# Side-chain choices for a minibinder against UPF0235 protein GTO63_10360

The target was the UPF0235 protein GTO63_10360 from Chloroflexota, or possibly a single domain of it.

Target sequence: MESKPGDSISFHDRERDPSGAEEDAAVFTVRVVPRASSNVIVGMDGEMLKVKVTASPKKGEANHALVKLLAKVLGVRKNQVEILSGHTARRKVVRVEGLRKSAVLQRIHDQ

The starting design, a 68-residue minibinder: SYDESLLIMIAAADIYILGIENGSPDLELLKTAKYIFKSLFYYLKKQGYEEEVKEEFDEDAFNKVILQ

Backbone model:
């Protein structure tokens, strides 16, 4: 029994098996600094992950670089990383499938 | 509040810009997103947050929503 609490109204009991991998996902806020000197996850600033990318902010280049960097650091495929909101802003909401938020934070800490 | 207004602006900009780029057929949604973005920007500008808000967006994207 992983970190899943008993909840009275969750859909997850019906949609997925209780295995952690299928139901694990992390949603967190990222602040992206484009046109930086390197592609690096700087760390957490409160609840927000600060990330630098060398890519330009134009035409989704920074978004693509962000997804690629997160996938690499977190050890997931790029299609497991999705920007939910903020495609045209520095502050973005990101979803990573296959990892709980605690696992994401640990992997960022260990990088 | 500032954070709530900014989050709504961010979502509205996504709707508008991605809709324009992808050729969305829902023109009324795009008009609404643009209107919401503009209204909240000018509200926050009157509160003294113009520079802070503009820094949250790519300049080209911001101008596309504001100027159109």

The site on the target combined strand residues T29, R31, S85, R91, K92 and V93 with loop residues P57, K58, G86, H87, T88, A89 and R90. All structures and outcomes here were computed from a structural model, so they are plausible predictions that no experiment has checked. Each mutant was built on the best design so far, called the baseline, and compared with it. The first baseline was the starting design, which the model could not place on the target with confidence.

## The N-terminal part of binder helix 1

The substitution L6->I was predicted to be about neutral for binding. It moved the branch point of this helix 1 side chain closer to the backbone without changing its size. Neither version had a dependable pose, so there were no contacts to compare, and the baseline stayed as it was.

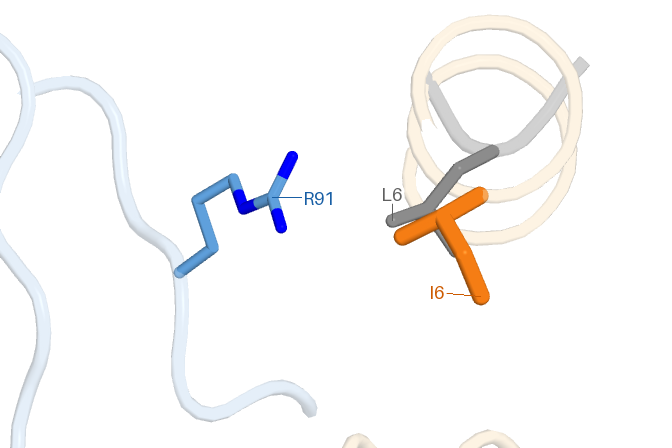
Binder L6->I beside target R91, with the old side chain in gray, the new one in orange and the target residue in blue. In every panel, a dashed line is a polar contact in that particular model; the discussion ignores those that don't recur across predictions.

Incorporating I10->V, a turn further along the helix, was expected to leave affinity about the same. Valine kept the branching of isoleucine with one carbon fewer. The binder's placement remained uncertain, so this said little about what the position needed, and I10 was retained.

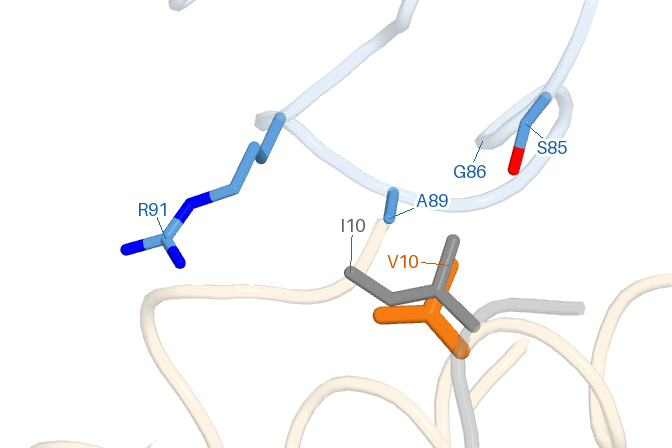
Binder I10->V with target S85, G86, A89 and R91.

With I10->R, the model predicted that the target would be held more weakly. A long, positive side chain might have been unwelcome near an arginine-rich site, but neither design offered reliable contacts to support that idea. The mutant was dropped.

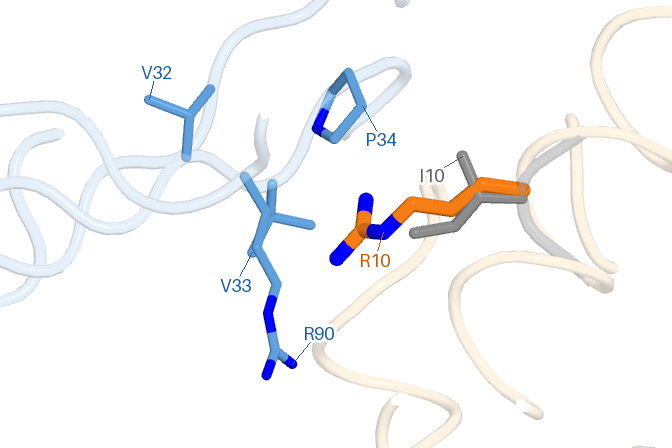
Binder I10->R with target V32, V33, P34 and R90, the old binder laid onto the new pose.

After D3->E/L6->I, the binder showed a predicted gain in affinity over the baseline. It now took up a defined pose, with binder E3 forming a salt bridge to target R91 and binder I6 grazing the same arginine. Since L6->I alone had made little difference, D3->E appeared to be the deciding addition, perhaps because the longer glutamate could reach R91. Whether it needed I6 alongside it was not tested. Both substitutions went into the new baseline.

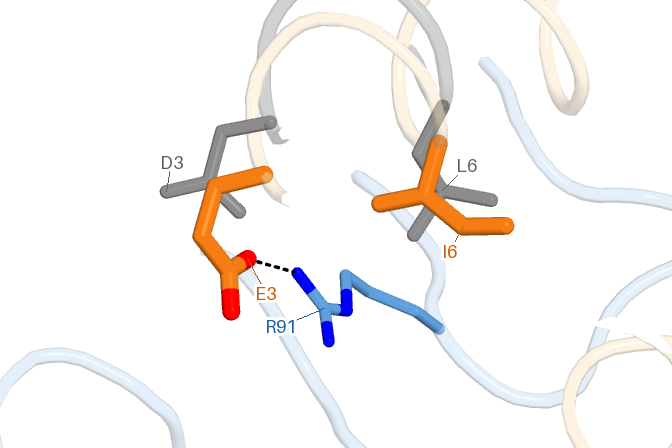
Binder D3->E/L6->I beside target R91.

In the model, I10->L left affinity far lower. Binder I10 had rested against target A89 and R91 in the new baseline, whereas the leucine mutant had no settled pose. The two residues are equal in size and similarly hydrophobic, which suggested that side-chain shape mattered here. I10 stayed.

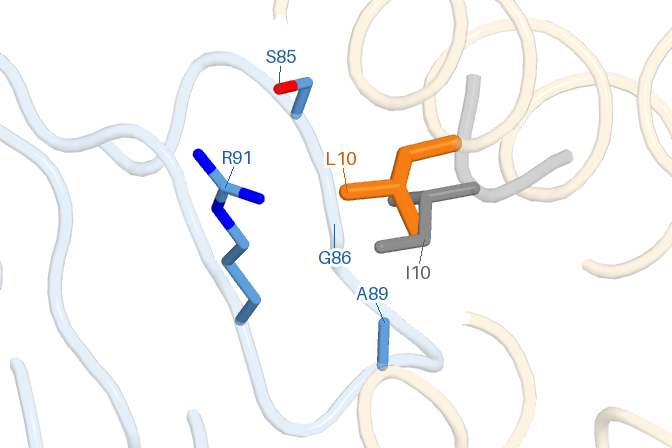
Binder I10->L with target S85, G86, A89 and R91.

E3->Q was computed to be unfavorable for binding. Glutamine had the reach of binder E3 but lacked the charge for its salt bridge with target R91, and the pose became uncertain. Together with the earlier aspartate, this suggested that position 3 needed both length and negative charge. E3 was kept.

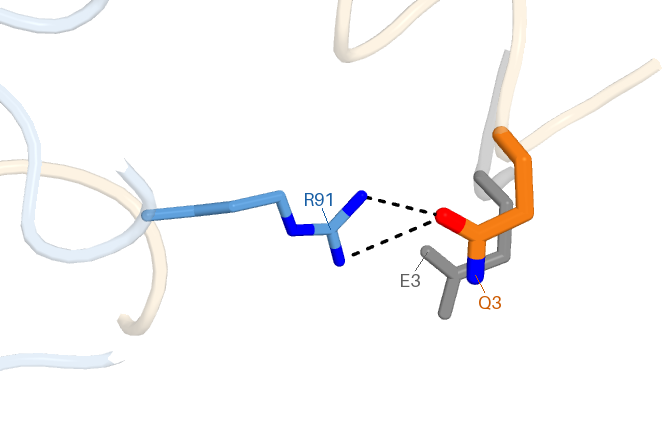
Binder E3->Q beside target R91.

## Binder helix 3 and the target's arginines

Incorporating E56->D was predicted to boost affinity greatly. Binder E56, in helix 3, already formed salt bridges with target R31 and R91 and a backbone-to-backbone hydrogen bond with R90. D56 preserved these and also packed against R91. Helix 1 gained packing too: binder I6 against target R91, I10 against G86, and L18 against T88. The shorter acid may have let the whole binder sit closer while keeping its charge pairing. This mutant became the baseline.

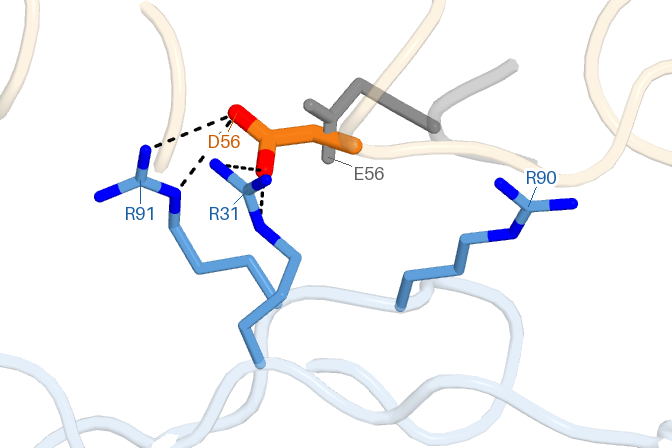
Binder E56->D with target R31, R90 and R91.

With Y2->R/E55->D, the target was expected to be held more weakly. Binder Y2, in helix 1, had brushed target R91, while R2 found no lasting partner. In helix 3, binder D55 kept the salt bridge that E55 had made with target R31, and added another with R90 and a backbone hydrogen bond to R31. The extra contacts therefore did not explain the result. An added positive charge near R91 might have been costly, but neither substitution was tested alone, and both were discarded.

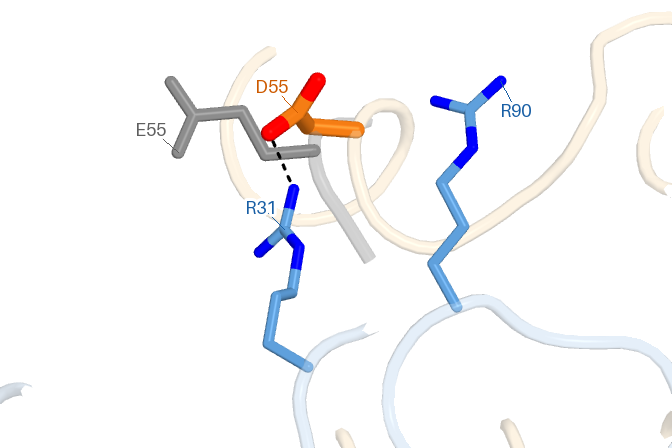
Binder E55->D with target R31 and R90.

## The target surface from S85 to A89

After A11->E, the binder showed a large predicted loss in affinity. Binder A11, in helix 1, had made only glancing contact with target S85, and the glutamate mutant could not be placed reliably. There may have been too little room, or too little water, for a larger, charged group. Alanine was retained.

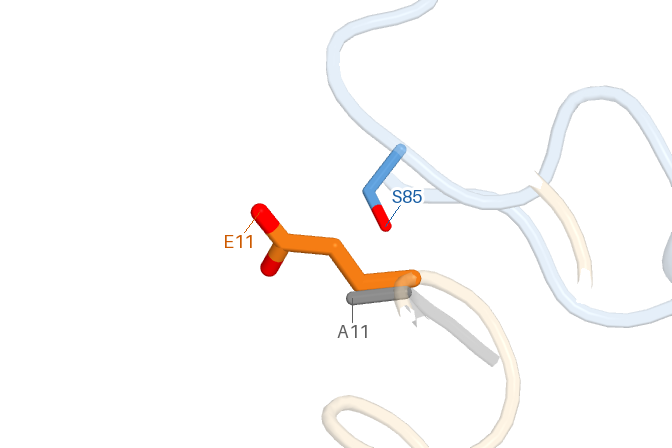
Binder A11->E beside target S85, the mutant laid onto the earlier design's pose.

F57->W appeared to leave the modelled affinity far lower. Binder F57, in the loop after helix 3, had packed against target A89, and with tryptophan the pose was no longer well defined. The larger fused ring was probably difficult to accommodate there, and it was not carried forward.

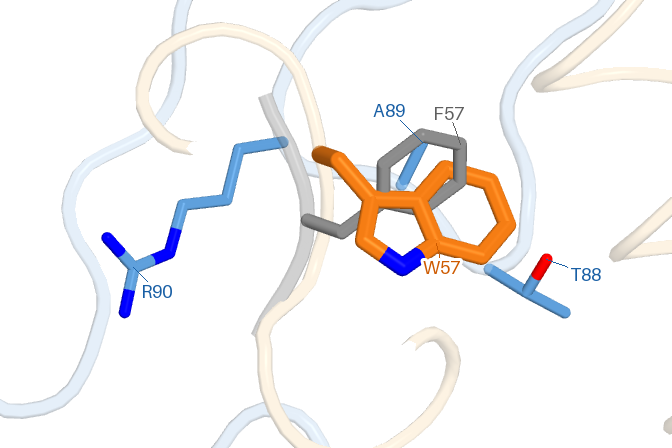
Binder F57->W with target T88, A89 and R90, the mutant laid onto the earlier design's pose.

D14->I/D56->N was predicted to be strongly unfavorable for binding. Binder D14, in helix 1, had hydrogen-bonded to the backbone of target G86, H87 and T88 and to the side chains of H87 and T88, while packing against G86 and H87. An isoleucine side chain could make none of those hydrogen bonds. Binder N56, meanwhile, lacked the charge that had paired D56 with target R31 and R91. The mutant had no dependable pose and was rejected, with each substitution's share of the loss unresolved.

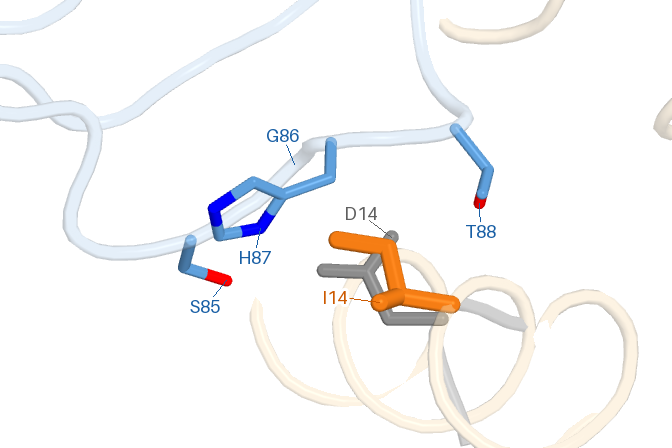
Binder D14->I with target S85, G86, H87 and T88, the mutant laid onto the earlier design's pose.

Incorporating I10->R, this time into the current baseline, was expected to reduce affinity sharply. Binder I10 had been nestled against target G86, A89 and R91, and arginine left the placement unresolved. A likely reason was the cost of burying a long, positive side chain beside R91. The baseline was unchanged.

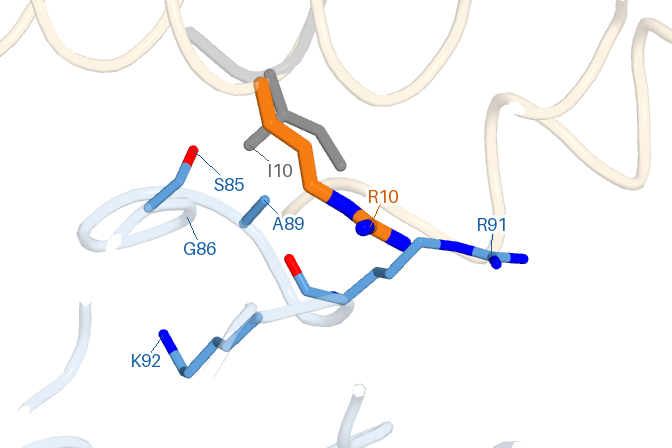
Binder I10->R with target S85, G86, A89, R91 and K92, the mutant laid onto the earlier design's pose.

With I10->F, the computed hold on the target was weaker. The binder adopted a different pose, in which F10 lay against target P34 and P57 instead of G86, A89 and R91. The ring may have been too bulky for the original spot. As with leucine, hydrophobicity alone did not seem sufficient, and isoleucine stayed.

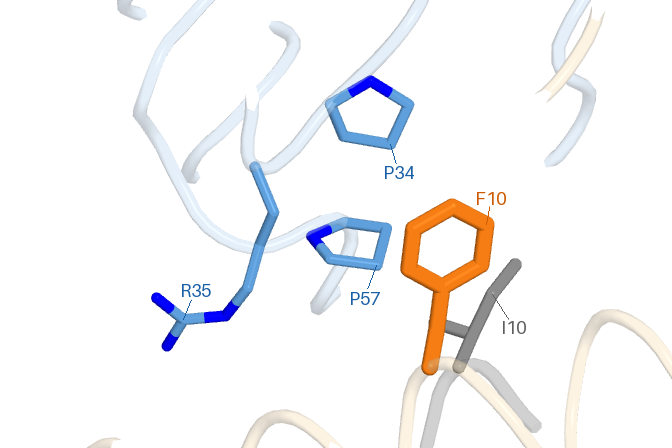
Binder I10->F with target P34, R35 and P57, the old binder laid onto the new pose.

After D14->L, predicted affinity fell far below that of the baseline. Leucine roughly resembles aspartate in shape but could not replace its hydrogen bonds to target G86, H87 and T88, and no reliable pose emerged. Binder D56 was intact this time, so replacing D14 was enough for a large loss. Its carboxylate probably anchored the binder by accepting hydrogen bonds from the target loop, and it was kept.

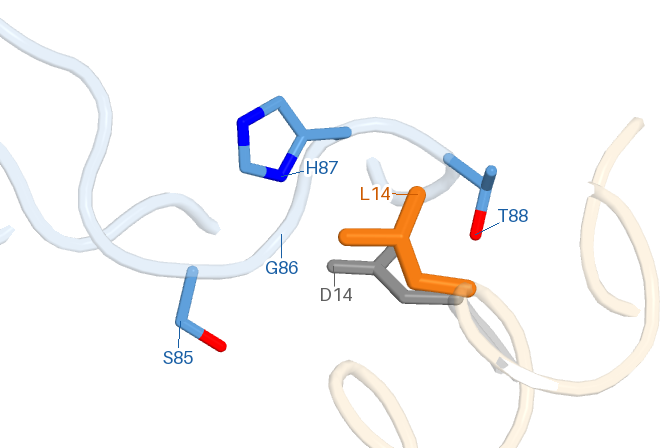
Binder D14->L with target S85, G86, H87 and T88, the mutant laid onto the earlier design's pose.

## The binder loop after helix 3

According to the model, F57->H left affinity higher. Where binder F57 had packed against target A89, H57 only skimmed A89 and R90, and binder I10 also lost its packing against target R91. These contacts did not account for the gain. A smaller, more polar ring may have suited the position, which would also fit the tryptophan result. H57 joined the baseline.

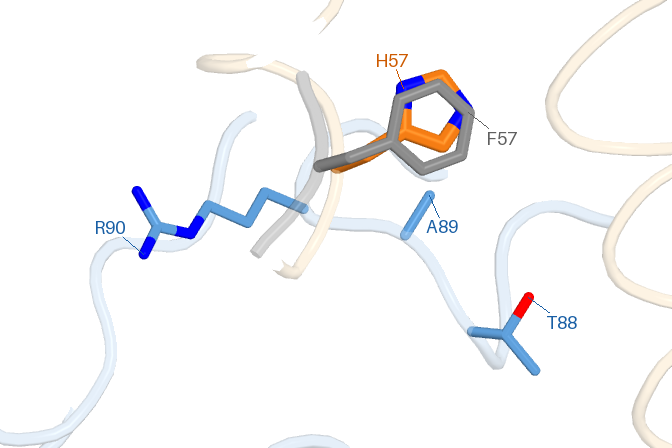
Binder F57->H with target T88, A89 and R90.

D58->E was computed to be highly unfavorable for binding. Binder D58 had sat against target P57, and the glutamate mutant lacked a convincing pose. Since the charge was unchanged, the extra length or an altered loop conformation seemed the likelier cause. D58 was retained.

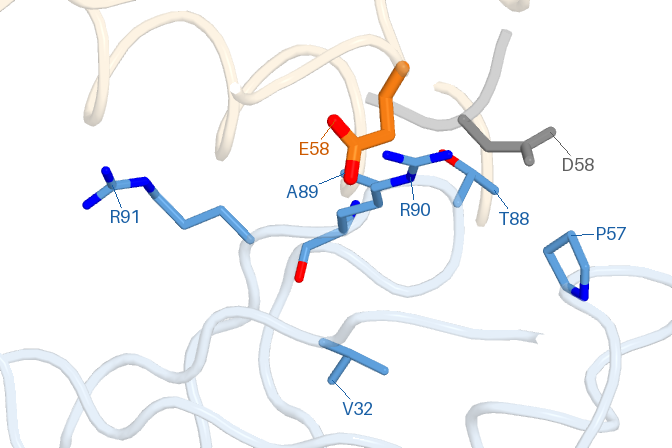
Binder D58->E with target V32, P57 and T88 through R91, the mutant laid onto the earlier design's pose.

Incorporating A13->H/H57->E was predicted to reduce affinity greatly. Binder A13, in helix 1, had lightly touched target T88, as binder H57 had touched A89 and R90, and the double mutant could not be positioned with confidence. Histidine might have crowded T88, or another acid might have disturbed an already acidic stretch of the binder. The two effects could not be separated, and neither substitution was kept.

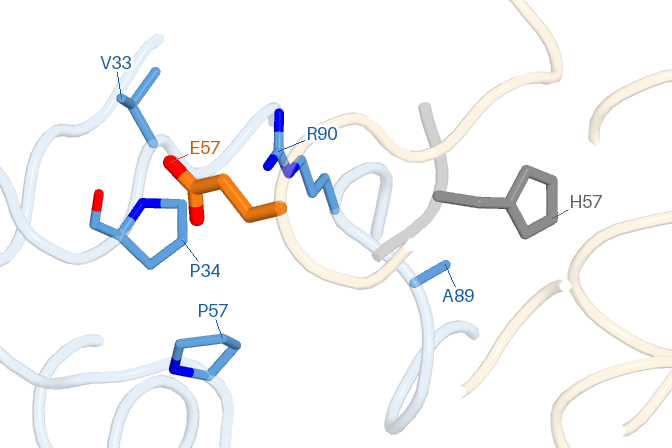
Binder H57->E with target V33, P34, P57, A89 and R90, the mutant laid onto the earlier design's pose.

## The interface as a whole

The best design overall carried D3->E/L6->I/E56->D/F57->H. It was predicted to bind far better than the starting design, and its interface was modelled with confidence.

Its sequence: SYEESILIMIAAADIYILGIENGSPDLELLKTAKYIFKSLFYYLKKQGYEEEVKEDHDEDAFNKVILQ

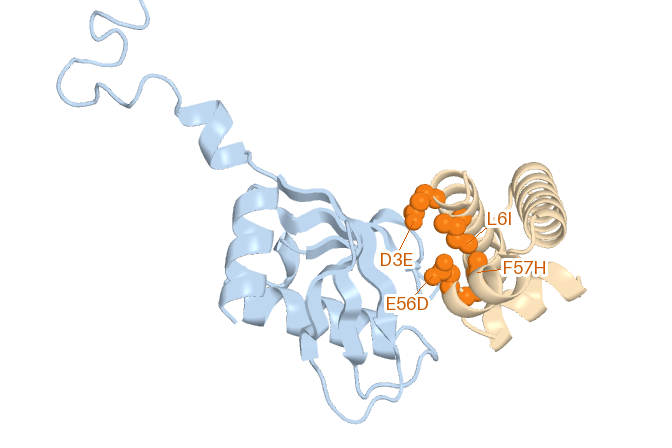
The whole final complex, with the target in pale blue, the binder in pale orange and the side chains that differ from the start as orange spheres.

The predictions favored acids of particular lengths facing the target's arginines: binder E3 against target R91, E55 against R31, and the shorter D56 against both. D56 also made backbone-to-backbone hydrogen bonds with target R90 and R91. Along helix 1, they favored D14 hydrogen-bonded into the target loop from G86 to T88, flanked by aliphatic side chains. Binder I6 lay against target R91, I10 against G86 and A89, I17 against T88, and L18 against H87 and T88, although I17 and L18 were never varied. In the binder loop, histidine was preferred at position 57, and aspartate at 58 beside target P57.

The changes to avoid, by these predictions, were removing the charge at binder position 3, replacing I10 with leucine, phenylalanine or arginine, putting glutamate at 11 or 58, making 14 hydrophobic, and enlarging 57 to tryptophan. Even the choice between aspartate and glutamate depended on the position, with the longer acid favored at 3 and the shorter at 56 and 58.